The target is the competence protein ComEA from Pseudomonadaceae.

Target sequence: MTRHFFHIVALTFLFCFSLATHAEPPNTATTAPVASEHAGMIDLNSADADTLARELSGIGASKAQAIVDYRDAHGPFVSVDELLEVQGIGSSILERNEKRLTVKP

Starting nanobody, the first incumbent, numbered like the target sequentially along its chain: QVQLQESGGGLVQAGGSLRLSCAASGITISDNSLAWYRQTPGKQRERIAIIFPSGKAYYVDSVKGRFTISRDDAKNTMYLQMNSLIPEDTAVYYCNLRDLSSPDRDNFWGRGTQVTVSS

Every structure and every outcome below is computed; a change in binding is a prediction here, never a measurement.

The first variant carries Ser33Tyr, in CDR1. Predicted summary for Ser33Tyr: a setback. In the incumbent, Ser33 hydrogen-bonds to target Glu85. The model does not place Tyr33 reliably, so its new contacts cannot be read. An inference is that the large aromatic ring fits poorly where a small serine sits. The incumbent stays.

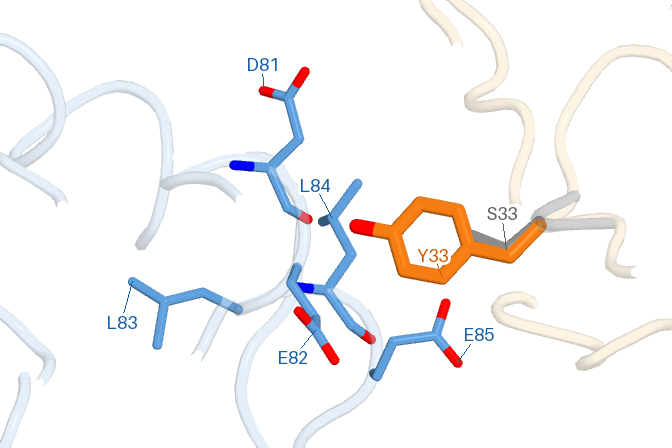
Ser33Tyr laid onto the earlier pose, with the old side chain gray, the new one orange and target residues, including Glu82 and Glu85, blue. Each close-up shows one of several predicted models, with close polar atoms joined by dashes; a bond that most other predictions lack is treated as absent in the text.

Next comes Leu100Asn, in CDR3. Comment attached to Leu100Asn: it is predicted to hurt binding. Leu100 packs against target Leu84, while the pose of Asn100 is too uncertain to interpret. Plausibly, a polar amide is a poorer partner for that leucine than a hydrophobic side chain. The incumbent is unchanged.

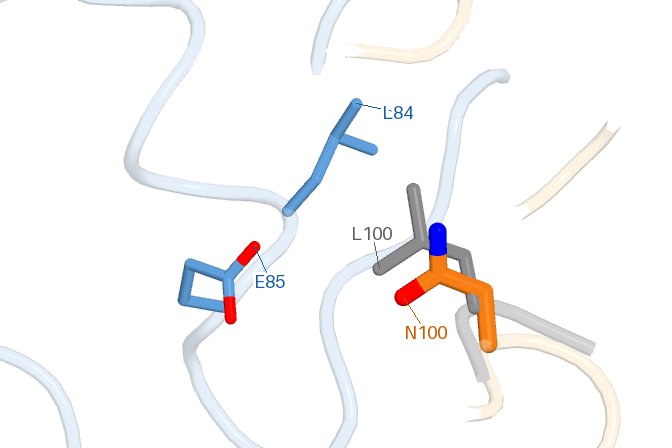
Leu100Asn beside target residues Leu84 and Glu85.

The next variant joins Tyr58Gly in CDR2 + Arg105Phe in CDR3. Tyr58Gly + Arg105Phe vs. the incumbent, predicted binding: advantage to the incumbent. Tyr58 packs on target Val78 and Ser79; Arg105 packs on Glu85 and its side chain hydrogen-bonds to the backbone of Leu84 and Ile89. Neither replacement has a trustworthy pose. Glycine has no side chain to pack and phenylalanine cannot make arginine's hydrogen bonds, so either loss may contribute, and the pair does not separate them. The incumbent remains.

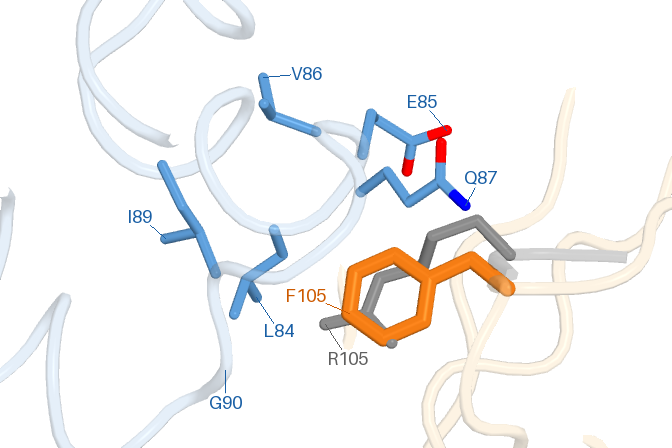
Arg105Phe laid onto the earlier pose, near target residues Leu84, Glu85 and Ile89.

Asp104Arg follows, in CDR3. Our model suggests that Asp104Arg does not affect recognition of the target. Asp104 hydrogen-bonds to target Gln87; Arg104 only grazes it. The inference is that this hydrogen bond contributes little. With a predicted tie, the incumbent keeps Asp104.

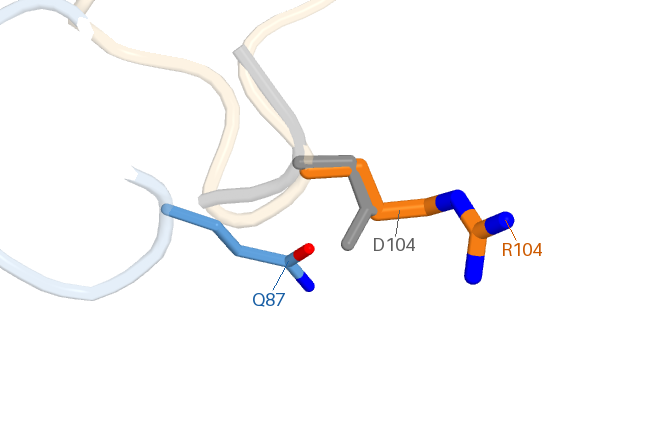
Asp104Arg beside target residue Gln87.

The next variant combines Ser33Asn in CDR1 + Tyr58Phe in CDR2. Predicted summary for Ser33Asn + Tyr58Phe: a setback. The incumbent has Ser33 hydrogen-bonded to target Glu85 and Tyr58 packed on Val78 and Ser79. The new side chains are not modelled confidently enough to show what replaces these contacts. Both swaps are chemically mild, and nothing here says which one costs more. The incumbent stands.

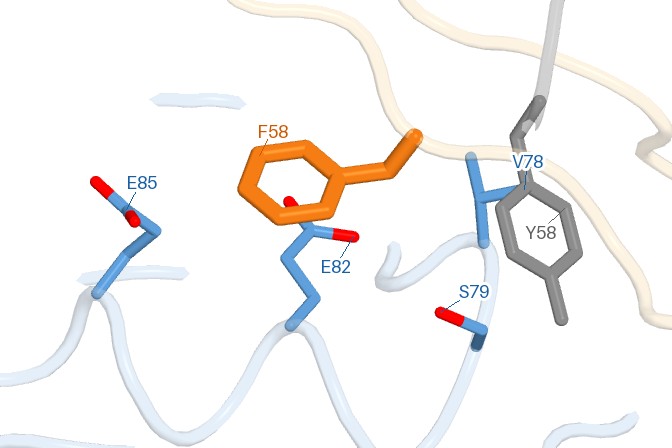
Tyr58Phe near target residues Val78, Ser79, Glu82 and Glu85.

Tyr58Lys is a single substitution in CDR2. Comment attached to Tyr58Lys: it is predicted to help binding. Tyr58 packs on target Val78 and Ser79. Lys58 still packs on Val78, forms a salt bridge with Glu82, and hydrogen-bonds through its side chain to the backbone of His74, Gly75 and Pro76. The pose shifts: Phe52 gains Val78 but loses Asp81, Ser54 gains a hydrogen bond from its own backbone to Asp81, and Lys56 now packs on Ser79. Arg47 gives up its salt bridge with Glu82, and Asp104 its bond to Gln87. The likely reason for the gain is lysine's positive charge beside an acidic residue. This variant becomes the incumbent.

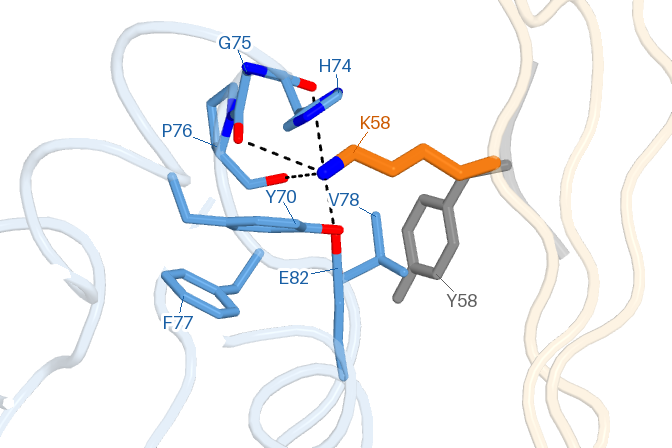
Tyr58Lys with the old binder laid onto the new pose, near target residues His74, Gly75, Pro76, Val78 and Glu82.

The next variant pairs Phe52Ser in CDR2 + Arg98Thr in CDR3. Phe52Ser + Arg98Thr vs. the incumbent, predicted binding: large advantage to the incumbent. Phe52 packs on target Val78, Glu82 and Glu85, and Arg98 forms a salt bridge with Glu85. The replacements cannot be placed with confidence. Serine is too small to cover what phenylalanine covers, and threonine has no charge to offer Glu85; the two effects remain entangled. The incumbent is kept.

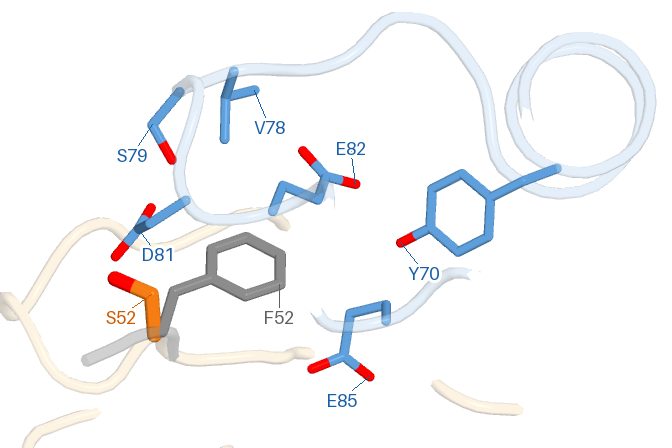
Phe52Ser laid onto the earlier pose, near target residues Val78, Glu82 and Glu85.

Arg98Tyr now changes that CDR3 position alone. Our model suggests that Arg98Tyr strongly hinders recognition of the target. The salt bridge between Arg98 and target Glu85 is the contact at stake, and Tyr98 has no dependable pose. Tyrosine is polar but uncharged, so a lost charge pairing is the probable cause. The incumbent holds, with Arg98 in place.

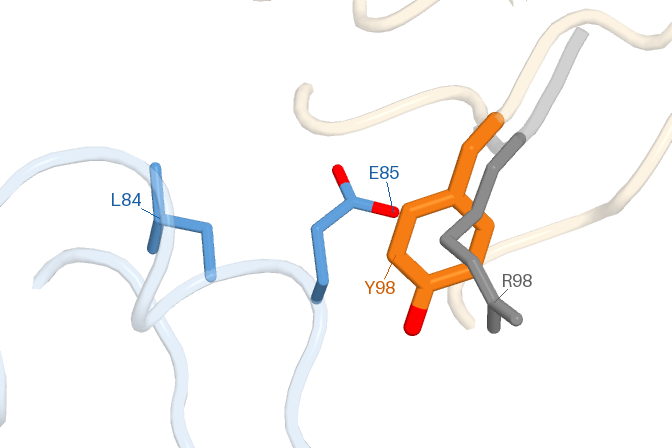
Arg98Tyr beside target residues Leu84 and Glu85.

The next variant brings together Ser54Arg in CDR2 + Asp104Trp in CDR3. Predicted summary for Ser54Arg + Asp104Trp: an improvement. Ser54 hydrogen-bonds to target Asp81 through both backbone and side chain. Arg54 keeps the backbone bond, packs on Asp81 and adds a salt bridge with Glu98. At 104, aspartate has no steady contact, and tryptophan just brushes Gln87. The arginine's new charge pairing is the more visible change, but the two substitutions are not tested apart. Both pass into the new incumbent.

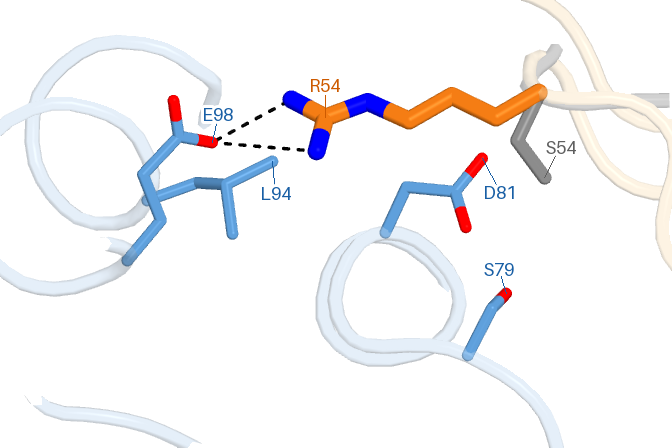
Ser54Arg near target residues Ser79, Asp81, Leu94 and Glu98.

Asp31Ile in CDR1 + Arg54Asn in CDR2 come next. Comment attached to Asp31Ile + Arg54Asn: the pair is predicted to hurt binding badly. Position 31 has no steady target contact before or after. Asn54 hydrogen-bonds to target Ser79, but Arg54's contacts with Asp81 and its salt bridge with Glu98 disappear. Nearby, Lys56 trades packing on Ser79 for a hydrogen bond to the backbone of Val78, and Arg105 gains packing on Leu84 and Ile89. Losing the charge at 54 may matter, though a share from Ile31 cannot be excluded. The incumbent stays.

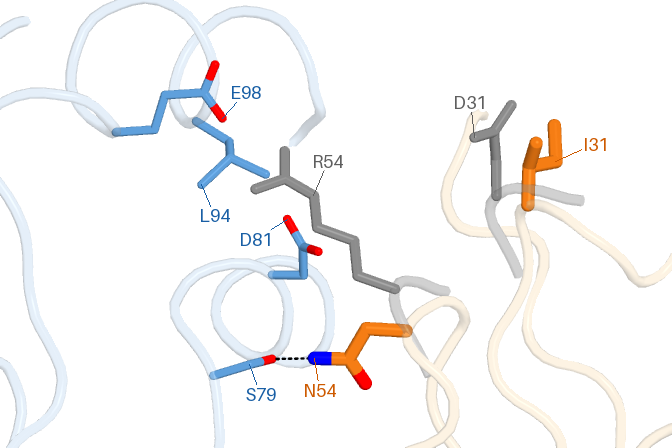
Arg54Asn and Asp31Ile, with target residues Ser79, Asp81, Leu94 and Glu98.

Lys58Tyr restores the starting residue in CDR2. Lys58Tyr vs. the incumbent, predicted binding: advantage to the incumbent. Tyr58 packs on target Val78 and Ser79 and hydrogen-bonds to Ser79. It gives up lysine's salt bridge with Glu82 and its hydrogen bonds to the backbone of His74, Gly75 and Pro76. Around it, Phe52 exchanges Glu85 for Asp81, Pro53 packs on Leu84, and Arg54 swaps its backbone bond and packing at Asp81 for a salt bridge there. Again, a missing positive charge near Glu82 is the likely cost. Lys58 remains in the incumbent.

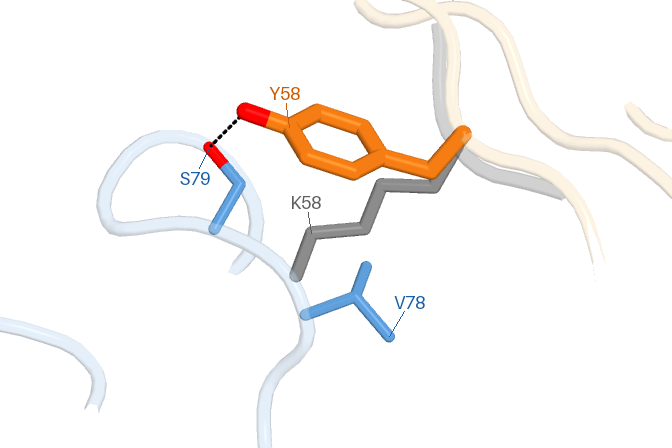
Lys58Tyr with the old binder laid onto the new pose, near target residues Val78 and Ser79.

Asn107Ala lies in CDR3. Our model suggests that Asn107Ala hinders recognition of the target. Neither asparagine nor alanine makes a steady target contact, so the contacts do not explain the loss. The incumbent keeps Asn107.

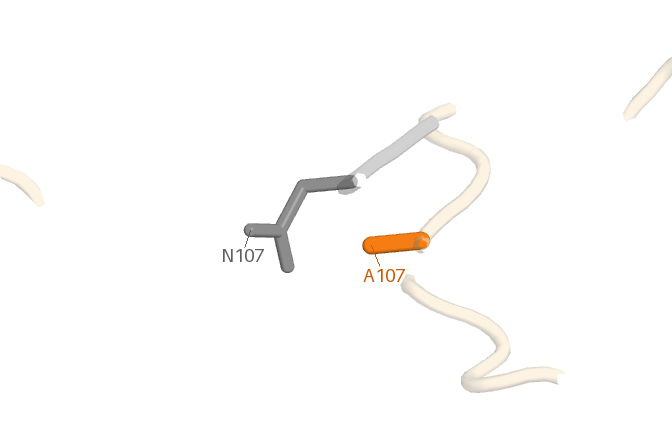
Asn107Ala, with no target residue close enough to be drawn.

Lys58Thr is the next CDR2 variant. Predicted summary for Lys58Thr: a setback. Thr58 retains packing on target Val78 but loses the salt bridge with Glu82 and the hydrogen bonds to the backbone of His74, Gly75 and Pro76. Phe52, Pro53 and Arg54 rearrange as they do with Tyr58. Threonine is short and uncharged, which plausibly explains the drop. The incumbent stays.

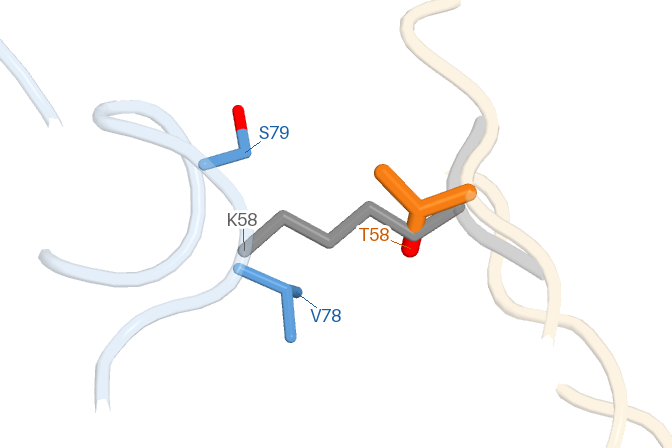
Lys58Thr with the old binder laid onto the new pose, near target residues Val78 and Ser79.

Ser33Val in CDR1 + Arg54Ser in CDR2 follow together. Comment attached to Ser33Val + Arg54Ser: the pair is predicted to hurt binding. Val33 has only a marginal contact with target Glu85, where Ser33 hydrogen-bonds. Ser54 hydrogen-bonds to Ser79 and Asp81 and keeps the backbone bond to Asp81, but cannot form arginine's salt bridge with Glu98. Arg47 gains a salt bridge with Glu85, evidently without making up the difference. The incumbent is retained, and the pair leaves the blame shared.

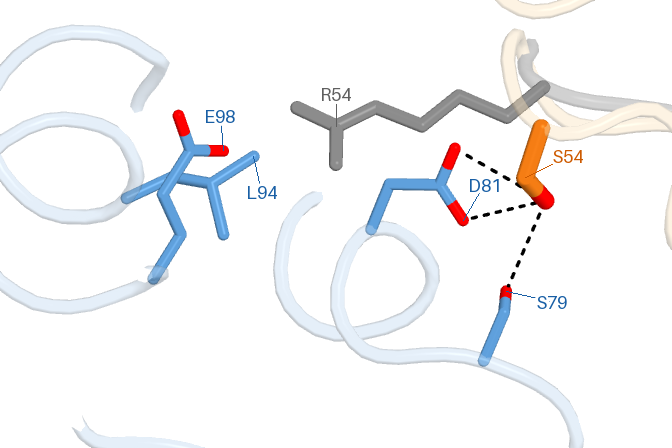
Arg54Ser near target residues Ser79, Asp81, Leu94 and Glu98.

Leu100Asn returns, now in the improved incumbent. Leu100Asn vs. the incumbent, predicted binding: advantage to the incumbent. Asn100 still packs on target Leu84 and gains a backbone-to-backbone hydrogen bond with Ser91; Ile50 also packs on Glu85 and Pro53 on Asp81. Against this, Arg105 loses its hydrogen bonds to the backbone of Leu84 and Ile89. A polar side chain again seems ill suited to Leu84. Leu100 stays.

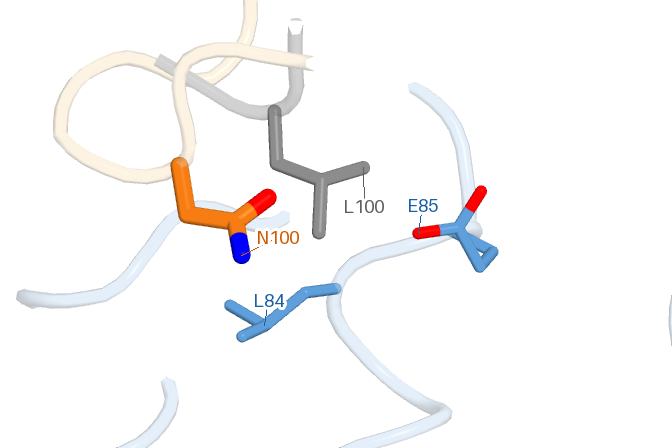
Leu100Asn in the later incumbent, beside target residues Leu84 and Glu85.

Ser33Val is now tried alone. Our model suggests that Ser33Val hinders recognition of the target. Val33 scarcely meets target Glu85, and Arg54 loses its backbone bond to Asp81. Arg47 gains a salt bridge with Glu85, while Ile50 packs on Glu85 and Phe52 on Asp81. Valine's side chain cannot hydrogen-bond, a probable reason for the loss. The incumbent keeps Ser33.

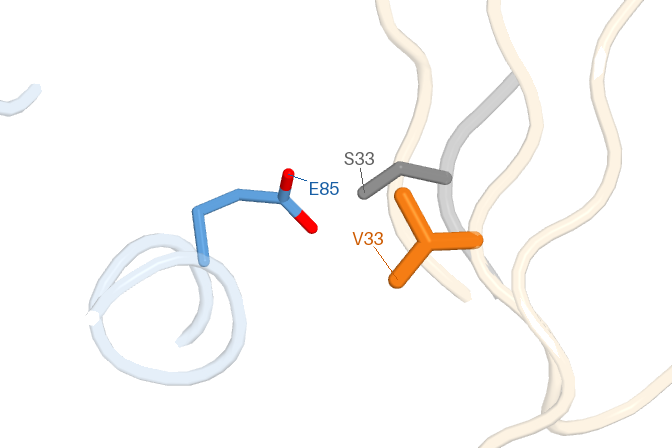
Ser33Val beside target residue Glu85.

Leu100Phe is a further substitution at that CDR3 position. Predicted summary for Leu100Phe: an improvement. Leu100 packs on target Leu84; Phe100 packs on both Leu84 and Glu85. The larger aromatic side chain probably covers more of the surface while staying hydrophobic. This variant becomes the incumbent.

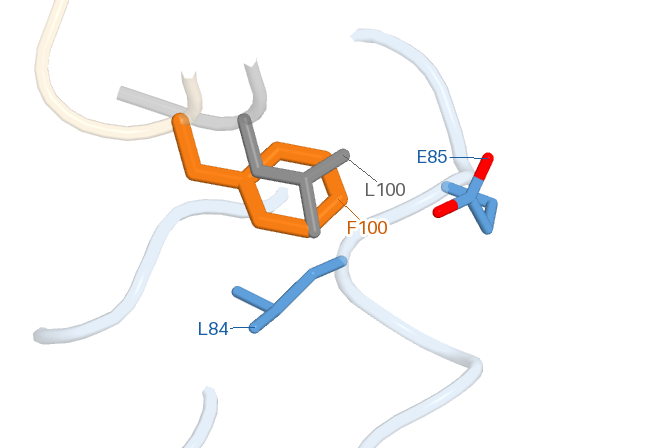
Leu100Phe beside target residues Leu84 and Glu85.

Asp106Pro is also in CDR3. Comment attached to Asp106Pro: it is predicted not to matter for binding. Neither residue has a steady target contact, which is consistent with a tie. The incumbent keeps Asp106.

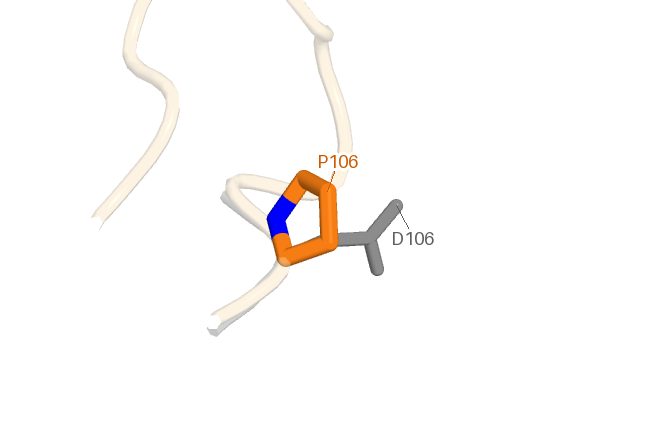
Asp106Pro, with no target residue close enough to be drawn.

The overall best is therefore the incumbent carrying Tyr58Lys + Ser54Arg + Asp104Trp + Leu100Phe. It is predicted to bind far better than the starting nanobody, with moderate confidence in its modelled interface.

Final sequence: QVQLQESGGGLVQAGGSLRLSCAASGITISDNSLAWYRQTPGKQRERIAIIFPRGKAKYVDSVKGRFTISRDDAKNTMYLQMNSLIPEDTAVYYCNLRDFSSPWRDNFWGRGTQVTVSS

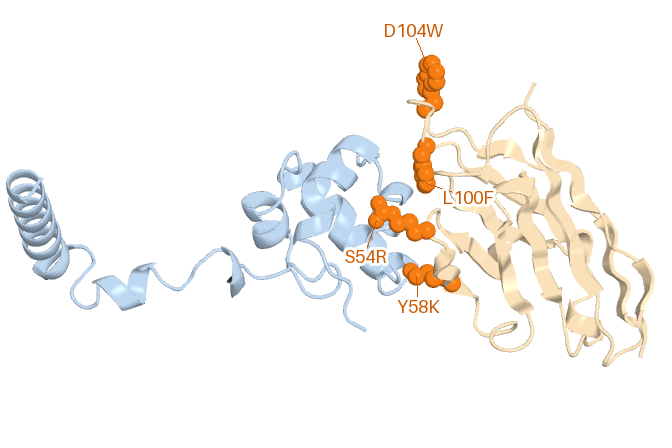
The whole final complex, target pale blue and binder pale orange, with the side chains that differ from the start as orange spheres.

What the predictions favor is a binder that answers this target's acidic surface with positive charge. Position 58 wants lysine, which reaches Glu82 and the backbone of His74 to Pro76; tyrosine and threonine do worse there. Position 98 wants arginine for Glu85, and tyrosine alone is costly. Arginine at 54, facing Asp81 and Glu98, looks favorable, but it arrives with Trp104, and its replacements are tested only alongside other substitutions. Position 100 wants a hydrophobic side chain against Leu84, phenylalanine over leucine, and not asparagine. Position 33 suits a small, polar serine near Glu85; tyrosine and valine both lose. Phe52 and Arg105 make sensible contacts, yet each is changed only within a pair, so their individual worth stays open. Position 104 tolerates arginine and 106 tolerates proline, whereas Asn107 is best left alone, for reasons the contacts do not reveal. Above all, the predictions advise against trading a charge-paired basic residue for an uncharged one.